Nanobody replacements against a Bacillus adhesin

The target is an adhesin from Bacillus, possibly just one domain of it. The site spans a helical stretch, several strands and nearby loops.

Target sequence: MVITESAKQMLTRIIKEQNADGIRFYFAGQGCCGPQLGITLDAPEADDEIKVINGIQVAFDKRILNMTTDVTLDQQGGQLALLGGGDNGCC

Starting nanobody: EVQLVESGGGLVQAGGSLRLFCAASGFPVQYFRIAWLRQAPGKRREWVALIDLALNTQYADSVKDRFTISRDNAKNTVSLQMNSLKPEDTAIYFCARIKRNRPDLWGQGTQVTVSS

Predicted starting complex, target first:
Amino acid sequence: MVITESAKQMLTRIIKEQNADGIRFYFAGQGCCGPQLGITLDAPEADDEIKVINGIQVAFDKRILNMTTDVTLDQQGGQLALLGGGDNGCC
Amino acid sequence: EVQLVESGGGLVQAGGSLRLFCAASGFPVQYFRIAWLRQAPGKRREWVALIDLALNTQYADSVKDRFTISRDNAKNTVSLQMNSLKPEDTAIYFCARIKRNRPDLWGQGTQVTVSS
């Protein structure tokens, strides 16, 4: 996965402001295009896979880890956005 | 001080629509997972809808395709659009901030009553 420089700058500020350790990608349930993932500032859970990406600590729920390979975390207009992972137009 | 205040509840006939609002004070809603939950008389509180930092949304199966959660960062609010309401949707609706996979801040709730 990729974290853009603009996303890194926003995340670094948010993490410091909220006294968080980093970000966590969580299993958001089953969608029409397969498993969905979400993002939160929560601390890692016991079984998470933890990586450092572009200087940001990232915890992954193991159920969604494989689907994050092609994902880009970007910032667009002051809003975090998850991009990539193929585009089938399903949802 | 941090606070969540729900509003927009009321009495509505079955098949009708209602929009609930959750106003946050003391923190930016966009940095957290925010959920709507509800509690019907004599029942446990159940989750209804959730929105996260990147605008990913989730819904309970019982409300999917009828309810829509959304967020307005400028107004620091989260809302729940409820369409095609049924008497079974009657409950007190609560807005909650989710931290460490659990609510850490609740509003007082707003009553929604759906009559037949």

Numbering is sequential along each chain, not by an antibody scheme. Every structure and outcome here is computed, and none has been measured. The binder's CDR1 reaches the target helix, CDR2 lies on the strands, and CDR3 meets the loop around target D42. Each mutant is made from the best binder so far, the working design, and compared with it.

The first replacement is Q30→M, at a CDR1 glutamine that only grazes target G78 and Q79. Adding it is predicted to tighten binding, so it is kept. Methionine merely brushes target M10 and G78, while binder A54 gains packing against target L80, so the benefit may be indirect.

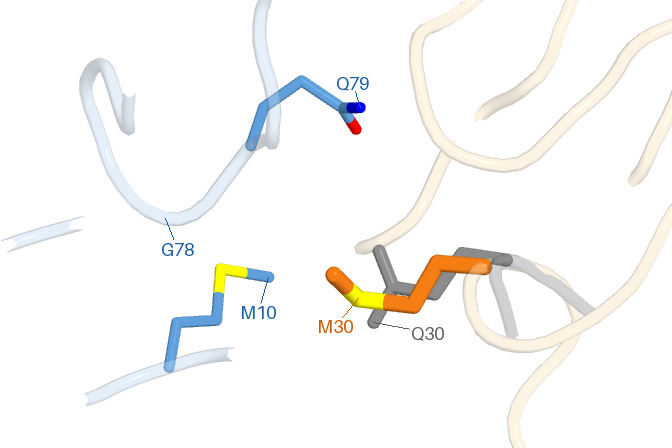
Q30→M beside target M10, G78 and Q79, with the old side chain gray, the new one orange and target residues blue. Each close-up shows one of several predicted models, with close polar atoms joined by dashes; only those that persist from model to model count as bonds in the text.

D52→S changes a CDR2 aspartate that rests against target Y26 and hydrogen-bonds to it and the target I39 backbone. Against the working design, the prediction is far worse. No reliable pose emerges, and serine is probably unable to supply both bonds.

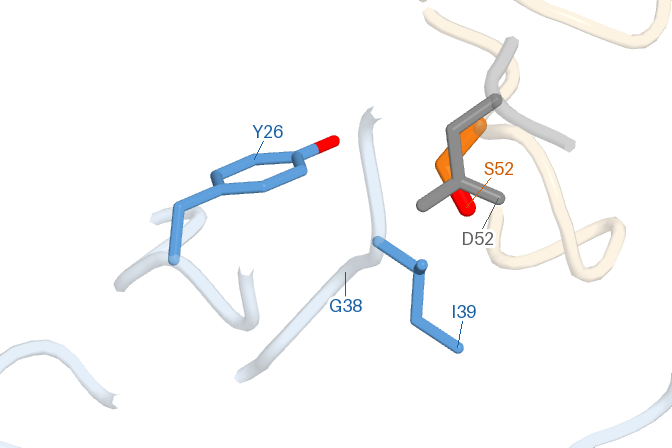
D52→S near target Y26, G38 and I39.

N56→W replaces a CDR2 asparagine that skims target L37, G38, I39 and L82. In the model, this appears to compromise binding badly. Tryptophan contacts target A28 and hydrogen-bonds to target Q36, but binder D52 loses its packing against target Y26. The bulky ring may disturb a more valuable neighbour.

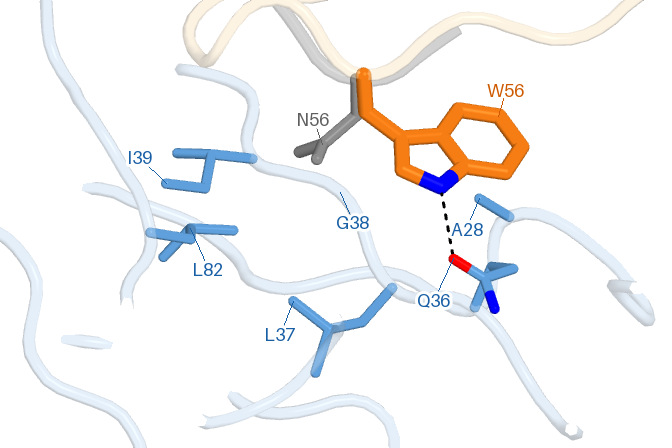
N56→W among target A28, Q36, G38 and L82.

D52→M again replaces the aspartate bonded to target Y26 and I39. It greatly weakens predicted binding. The complex cannot be placed with confidence, plausibly because methionine lacks the carboxylate's strong hydrogen-bond acceptors.

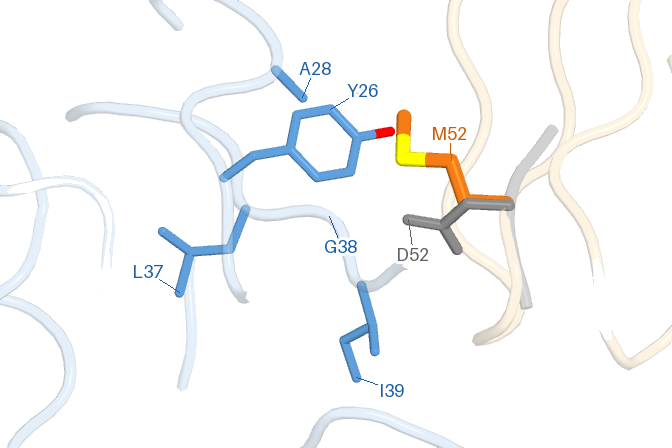
D52→M near target Y26, A28 and I39.

L53→Y changes a CDR2 leucine that sits against target L41 and L80, its backbone bonded to target Q79. Adding it is expected to make binding much weaker. There is no dependable pose to inspect, but the ring may be too large for this hydrophobic spot.

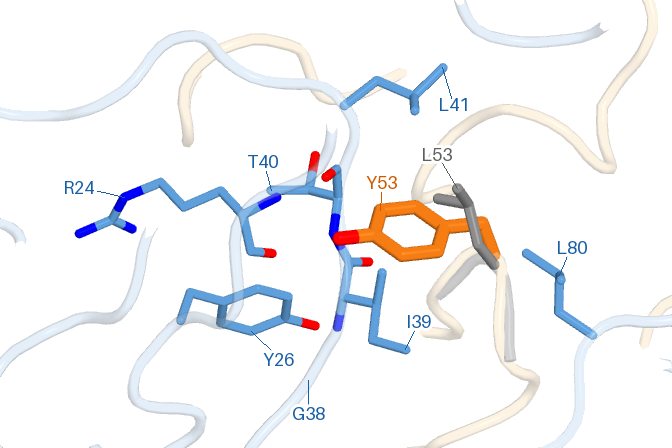
L53→Y laid onto the earlier design's pose, near target I39, L41 and L80.

Y31→L replaces a CDR1 tyrosine that lies against target I14 and Q18 and hydrogen-bonds to target R13 and E17. The mutant is computed to be worse than the working design. Leucine keeps the packing but loses both bonds, suggesting that the helix rewards a polar group too.

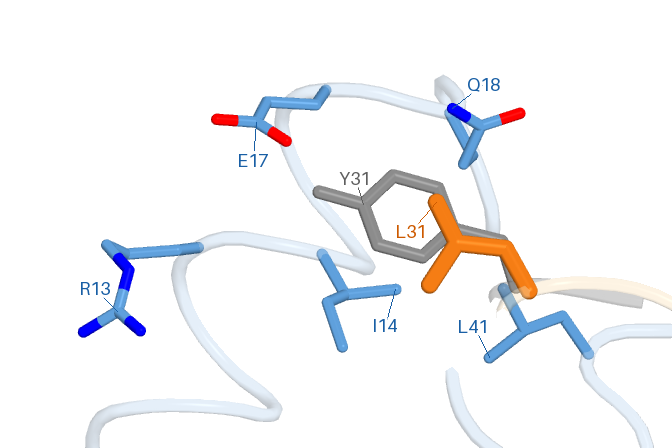
Y31→L beside target R13, I14, E17 and Q18.

R100→Q changes a CDR3 arginine that bonds to target D42 through its own backbone. This appears to boost modelled binding and joins the working design. Glutamine keeps that bond, packs against target D42 and adds a hydrogen bond to the target A43 backbone. The shorter, neutral side chain probably fits this loop better.

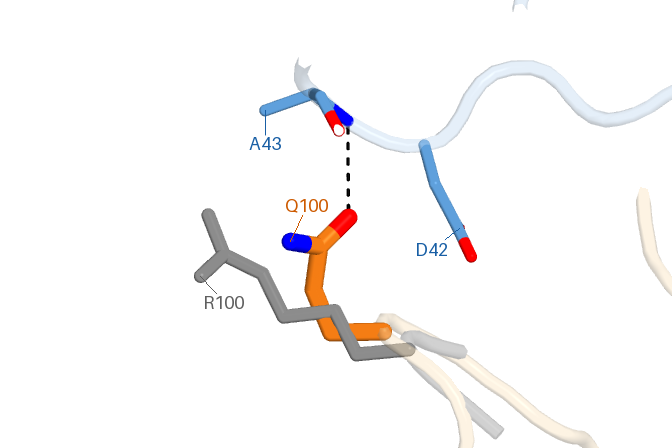
R100→Q beside target D42 and A43.

Q58→V replaces a CDR2 glutamine resting on target A28. It has essentially no effect on predicted binding, and Q58 stays. Valine keeps the contact, binder T57 gains a backbone bond to target Q36, and binder L53 loses packing against target I39. These shifts may cancel.

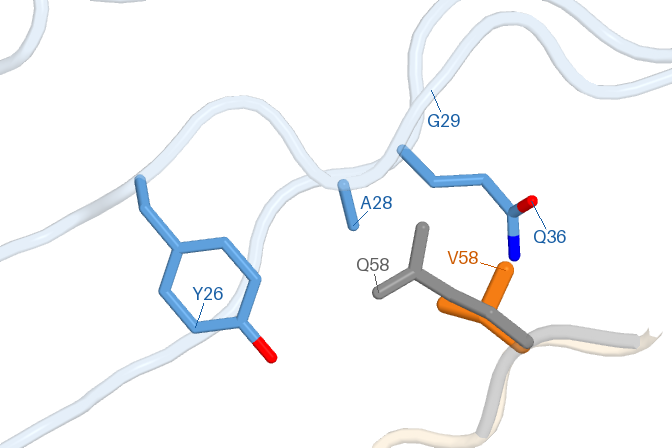
Q58→V near target Y26, A28, G29 and Q36.

K99→W changes a CDR3 lysine that hardly reaches target D42. Adding it is expected to tighten binding, and it carries forward. Tryptophan lies against target Q18 and L41, probably burying surface that lysine left open. Binder M30 and Y31 gain packing on the helix, while binder N101 trades its bond to target E45 for a backbone bond to target D42.

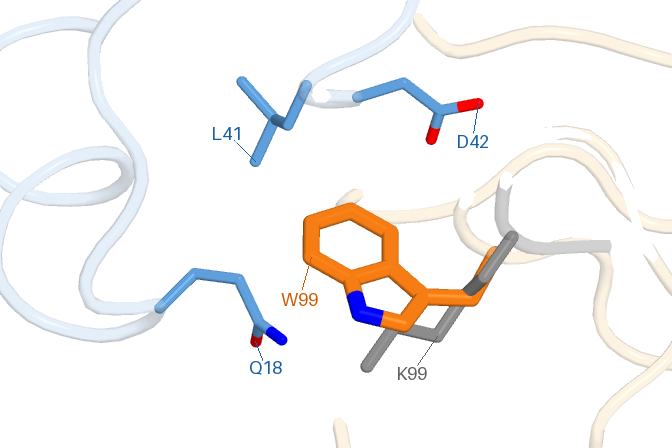
K99→W beside target Q18, L41 and D42.

L53→D replaces the leucine now nestled against target I39, T40 and L41. The prediction falls far below the working design. No trustworthy pose results, and burying a charge in this largely nonpolar patch is the likely cost.

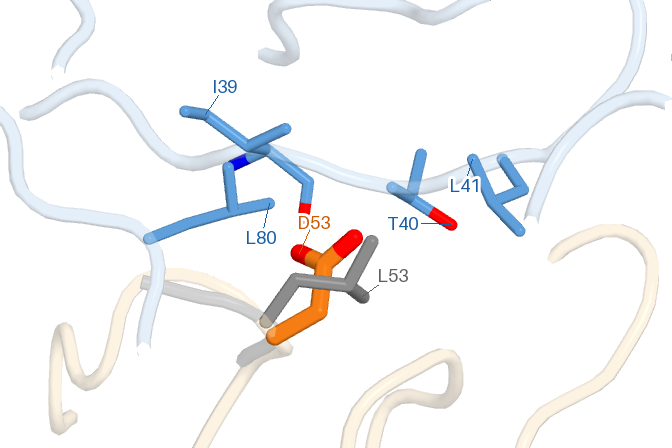
L53→D laid onto the earlier design's pose, near target I39, T40, L41 and L80.

Q100→R restores arginine where glutamine contacts target D42 and A43. In the model, binding appears severely compromised, so Q100 stays. The backbone bond survives and binder N101 regains its bond to target E45, but the packing on target D42 and the bond to target A43 disappear. Fit seems to matter more here than opposite charge.

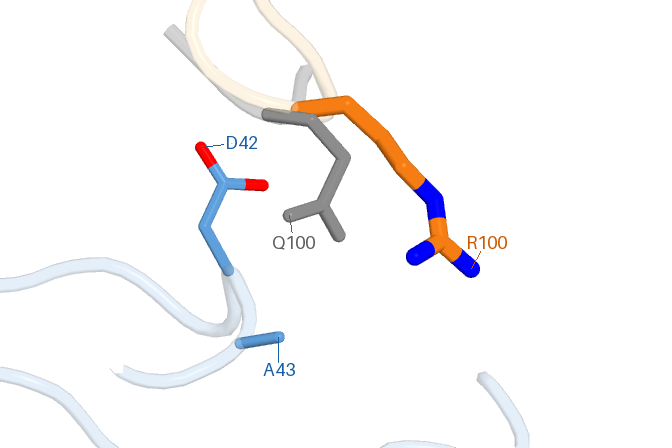
Q100→R beside target D42 and A43.

Y31→H/L53→I/N56→Q changes three positions together. The tyrosine touches target I14 and E17, the leucine covers target I39 through L41, and the asparagine only skirts the strands. The combination improves predicted binding and becomes the working design. Histidine packs along the helix and hydrogen-bonds to target Q18, isoleucine adds target L80, and glutamine settles against target G38 and L82. Broader packing may explain the gain, but no single replacement can take the credit.

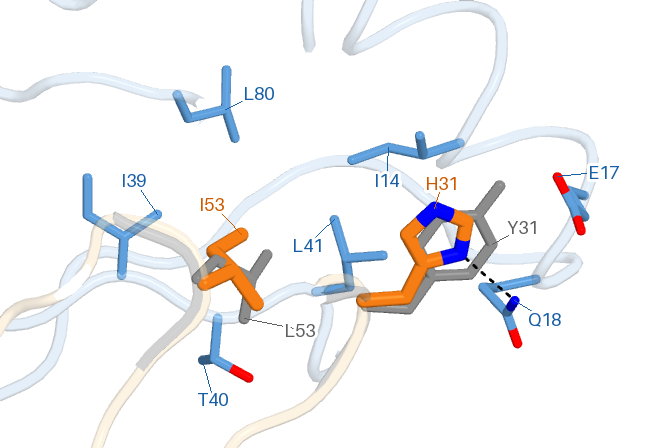
Y31→H/L53→I with target I14, E17, Q18, I39, L41 and L80.

R33→N replaces a CDR1 arginine that lies across target Y26 and T40 and forms a salt bridge with target D42. Adding it is predicted to weaken binding. Asparagine hydrogen-bonds to target Y26, but the bridge and packing go, as does binder D52's bond to that tyrosine. Both length and charge probably count.

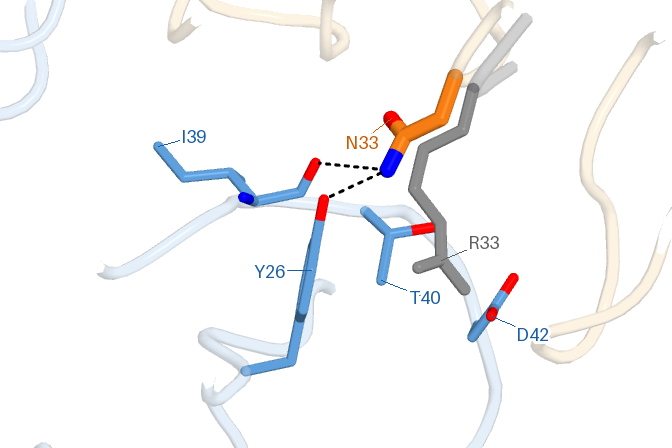
R33→N near target Y26, T40 and D42.

F32→S removes a CDR1 ring that leans on target Q18. Compared with the working design, the computed result is far worse. Serine makes no lasting contact, and binder H31 also loses hold of target Q18, so the phenylalanine may brace its neighbour.

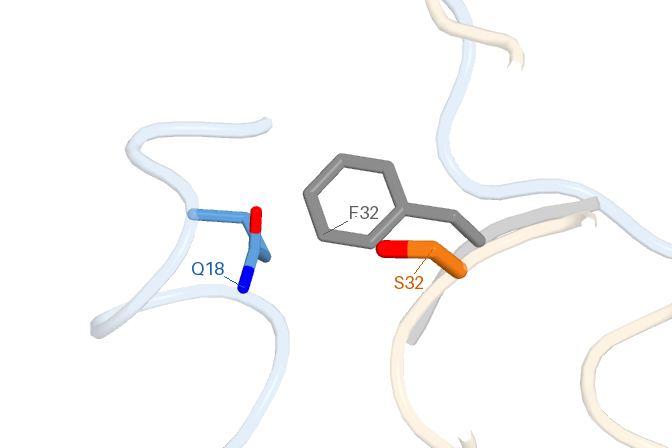
F32→S beside target Q18.

Q56→T shortens the side chain lying against target G38 and L82. It appears about neutral for modelled binding, so Q56 remains. Threonine still touches target G38 and bonds to the target L37 backbone, perhaps offsetting lost contacts with target L80, L82 and the A28 backbone.

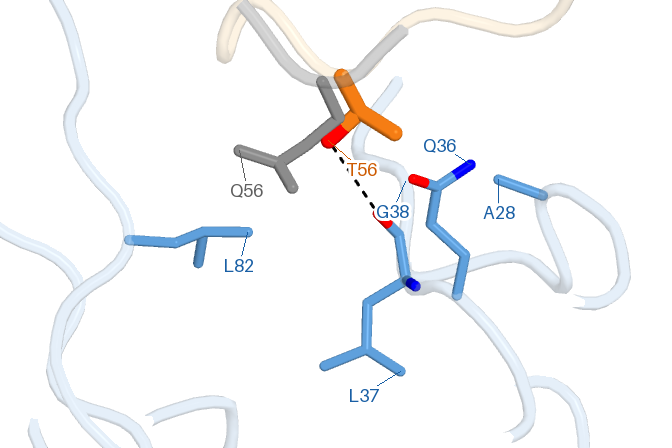
Q56→T near target L37, G38 and L82.

L50→F/I53→L/W99→Y changes a CDR2 leucine that grazes target Y26, the isoleucine against target I39 through L41 and L80, and the tryptophan on target L41. Together they weaken predicted binding. Phenylalanine gains target Y26 and A28, but leucine loses target I39, tyrosine only brushes target D42, and binder R33 loses its salt bridge. The losses probably outweigh the gain, though the three effects cannot be separated.

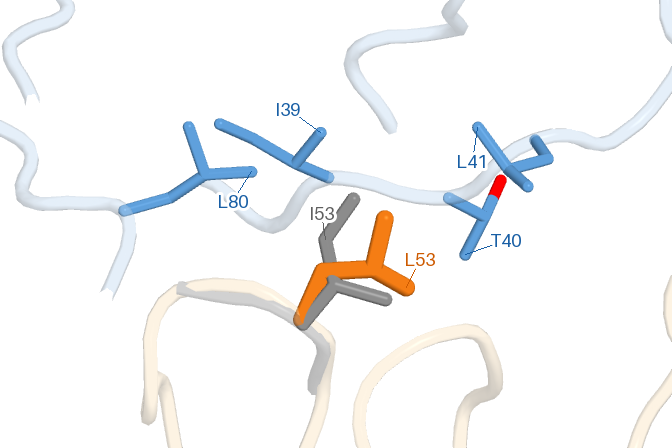
I53→L among target I39, T40, L41 and L80.

D52→W replaces the aspartate that now both packs against and bonds to target Y26 and I39. Adding it is expected to loosen binding. Tryptophan covers target Y26, A28, G38 and T40, but makes neither bond, and binder R33 loses its packing. Bulk seems a poor substitute for those polar contacts.

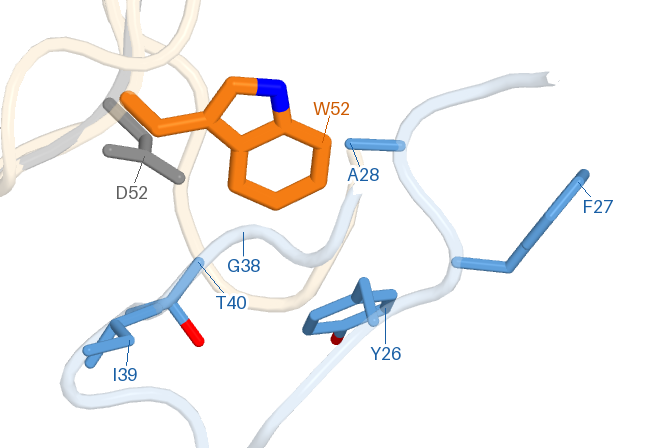
D52→W among target Y26, A28, G38 and T40.

D52→G removes the same side chain from target Y26 and I39 altogether. This is predicted to be worse than the working design. Glycine scarcely meets target Y26, and binder A54 and Q56 each lose packing, suggesting that the aspartate helps seat CDR2.

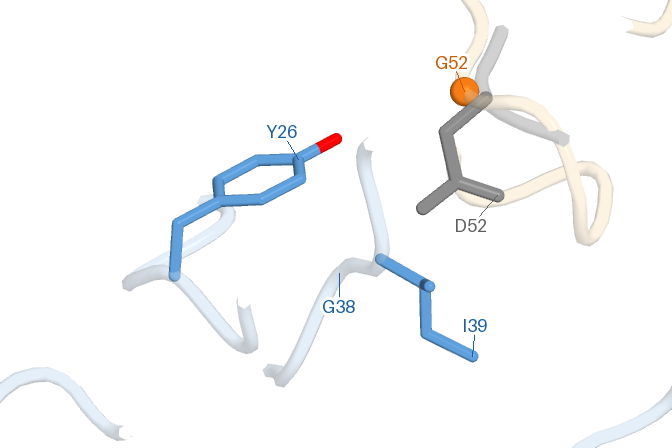
D52→G near target Y26, G38 and I39.

The best design overall carries Q30→M/Y31→H/L53→I/N56→Q/K99→W/R100→Q. It is predicted to bind far better than the start, with a confidently modelled interface.

Final sequence: EVQLVESGGGLVQAGGSLRLFCAASGFPVMHFRIAWLRQAPGKRREWVALIDIALQTQYADSVKDRFTISRDNAKNTVSLQMNSLKPEDTAIYFCARIWQNRPDLWGQGTQVTVSS

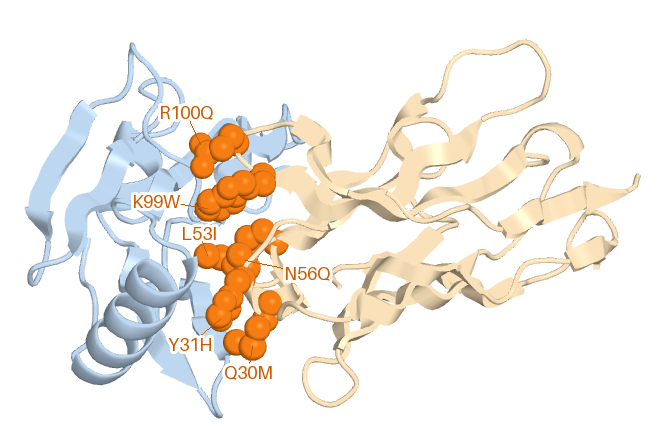
The whole final complex, with the target pale blue, the binder pale orange and side chains that differ from the start as orange spheres.

On the target's strands, the predictions favor binder D52 for its bonds to target Y26 and I39, a branched aliphatic residue at 53, and binder R33 stretching across to target D42. On the helix, they favor a hydrogen-bonding ring at binder position 31, supported by F32, with methionine at 30. At the loop from target L41 to A43, they favor tryptophan at binder position 99 and glutamine at 100. Binder position 56 accepts modest polar side chains, and 58 takes glutamine or valine.

The predictions argue against replacing the binder's D52, shrinking its F32 or R33, or putting tyrosine or aspartate at 53, tryptophan at 56 or arginine at 100. Added bulk looks unhelpful wherever it costs D52 or R33 their contacts with the target.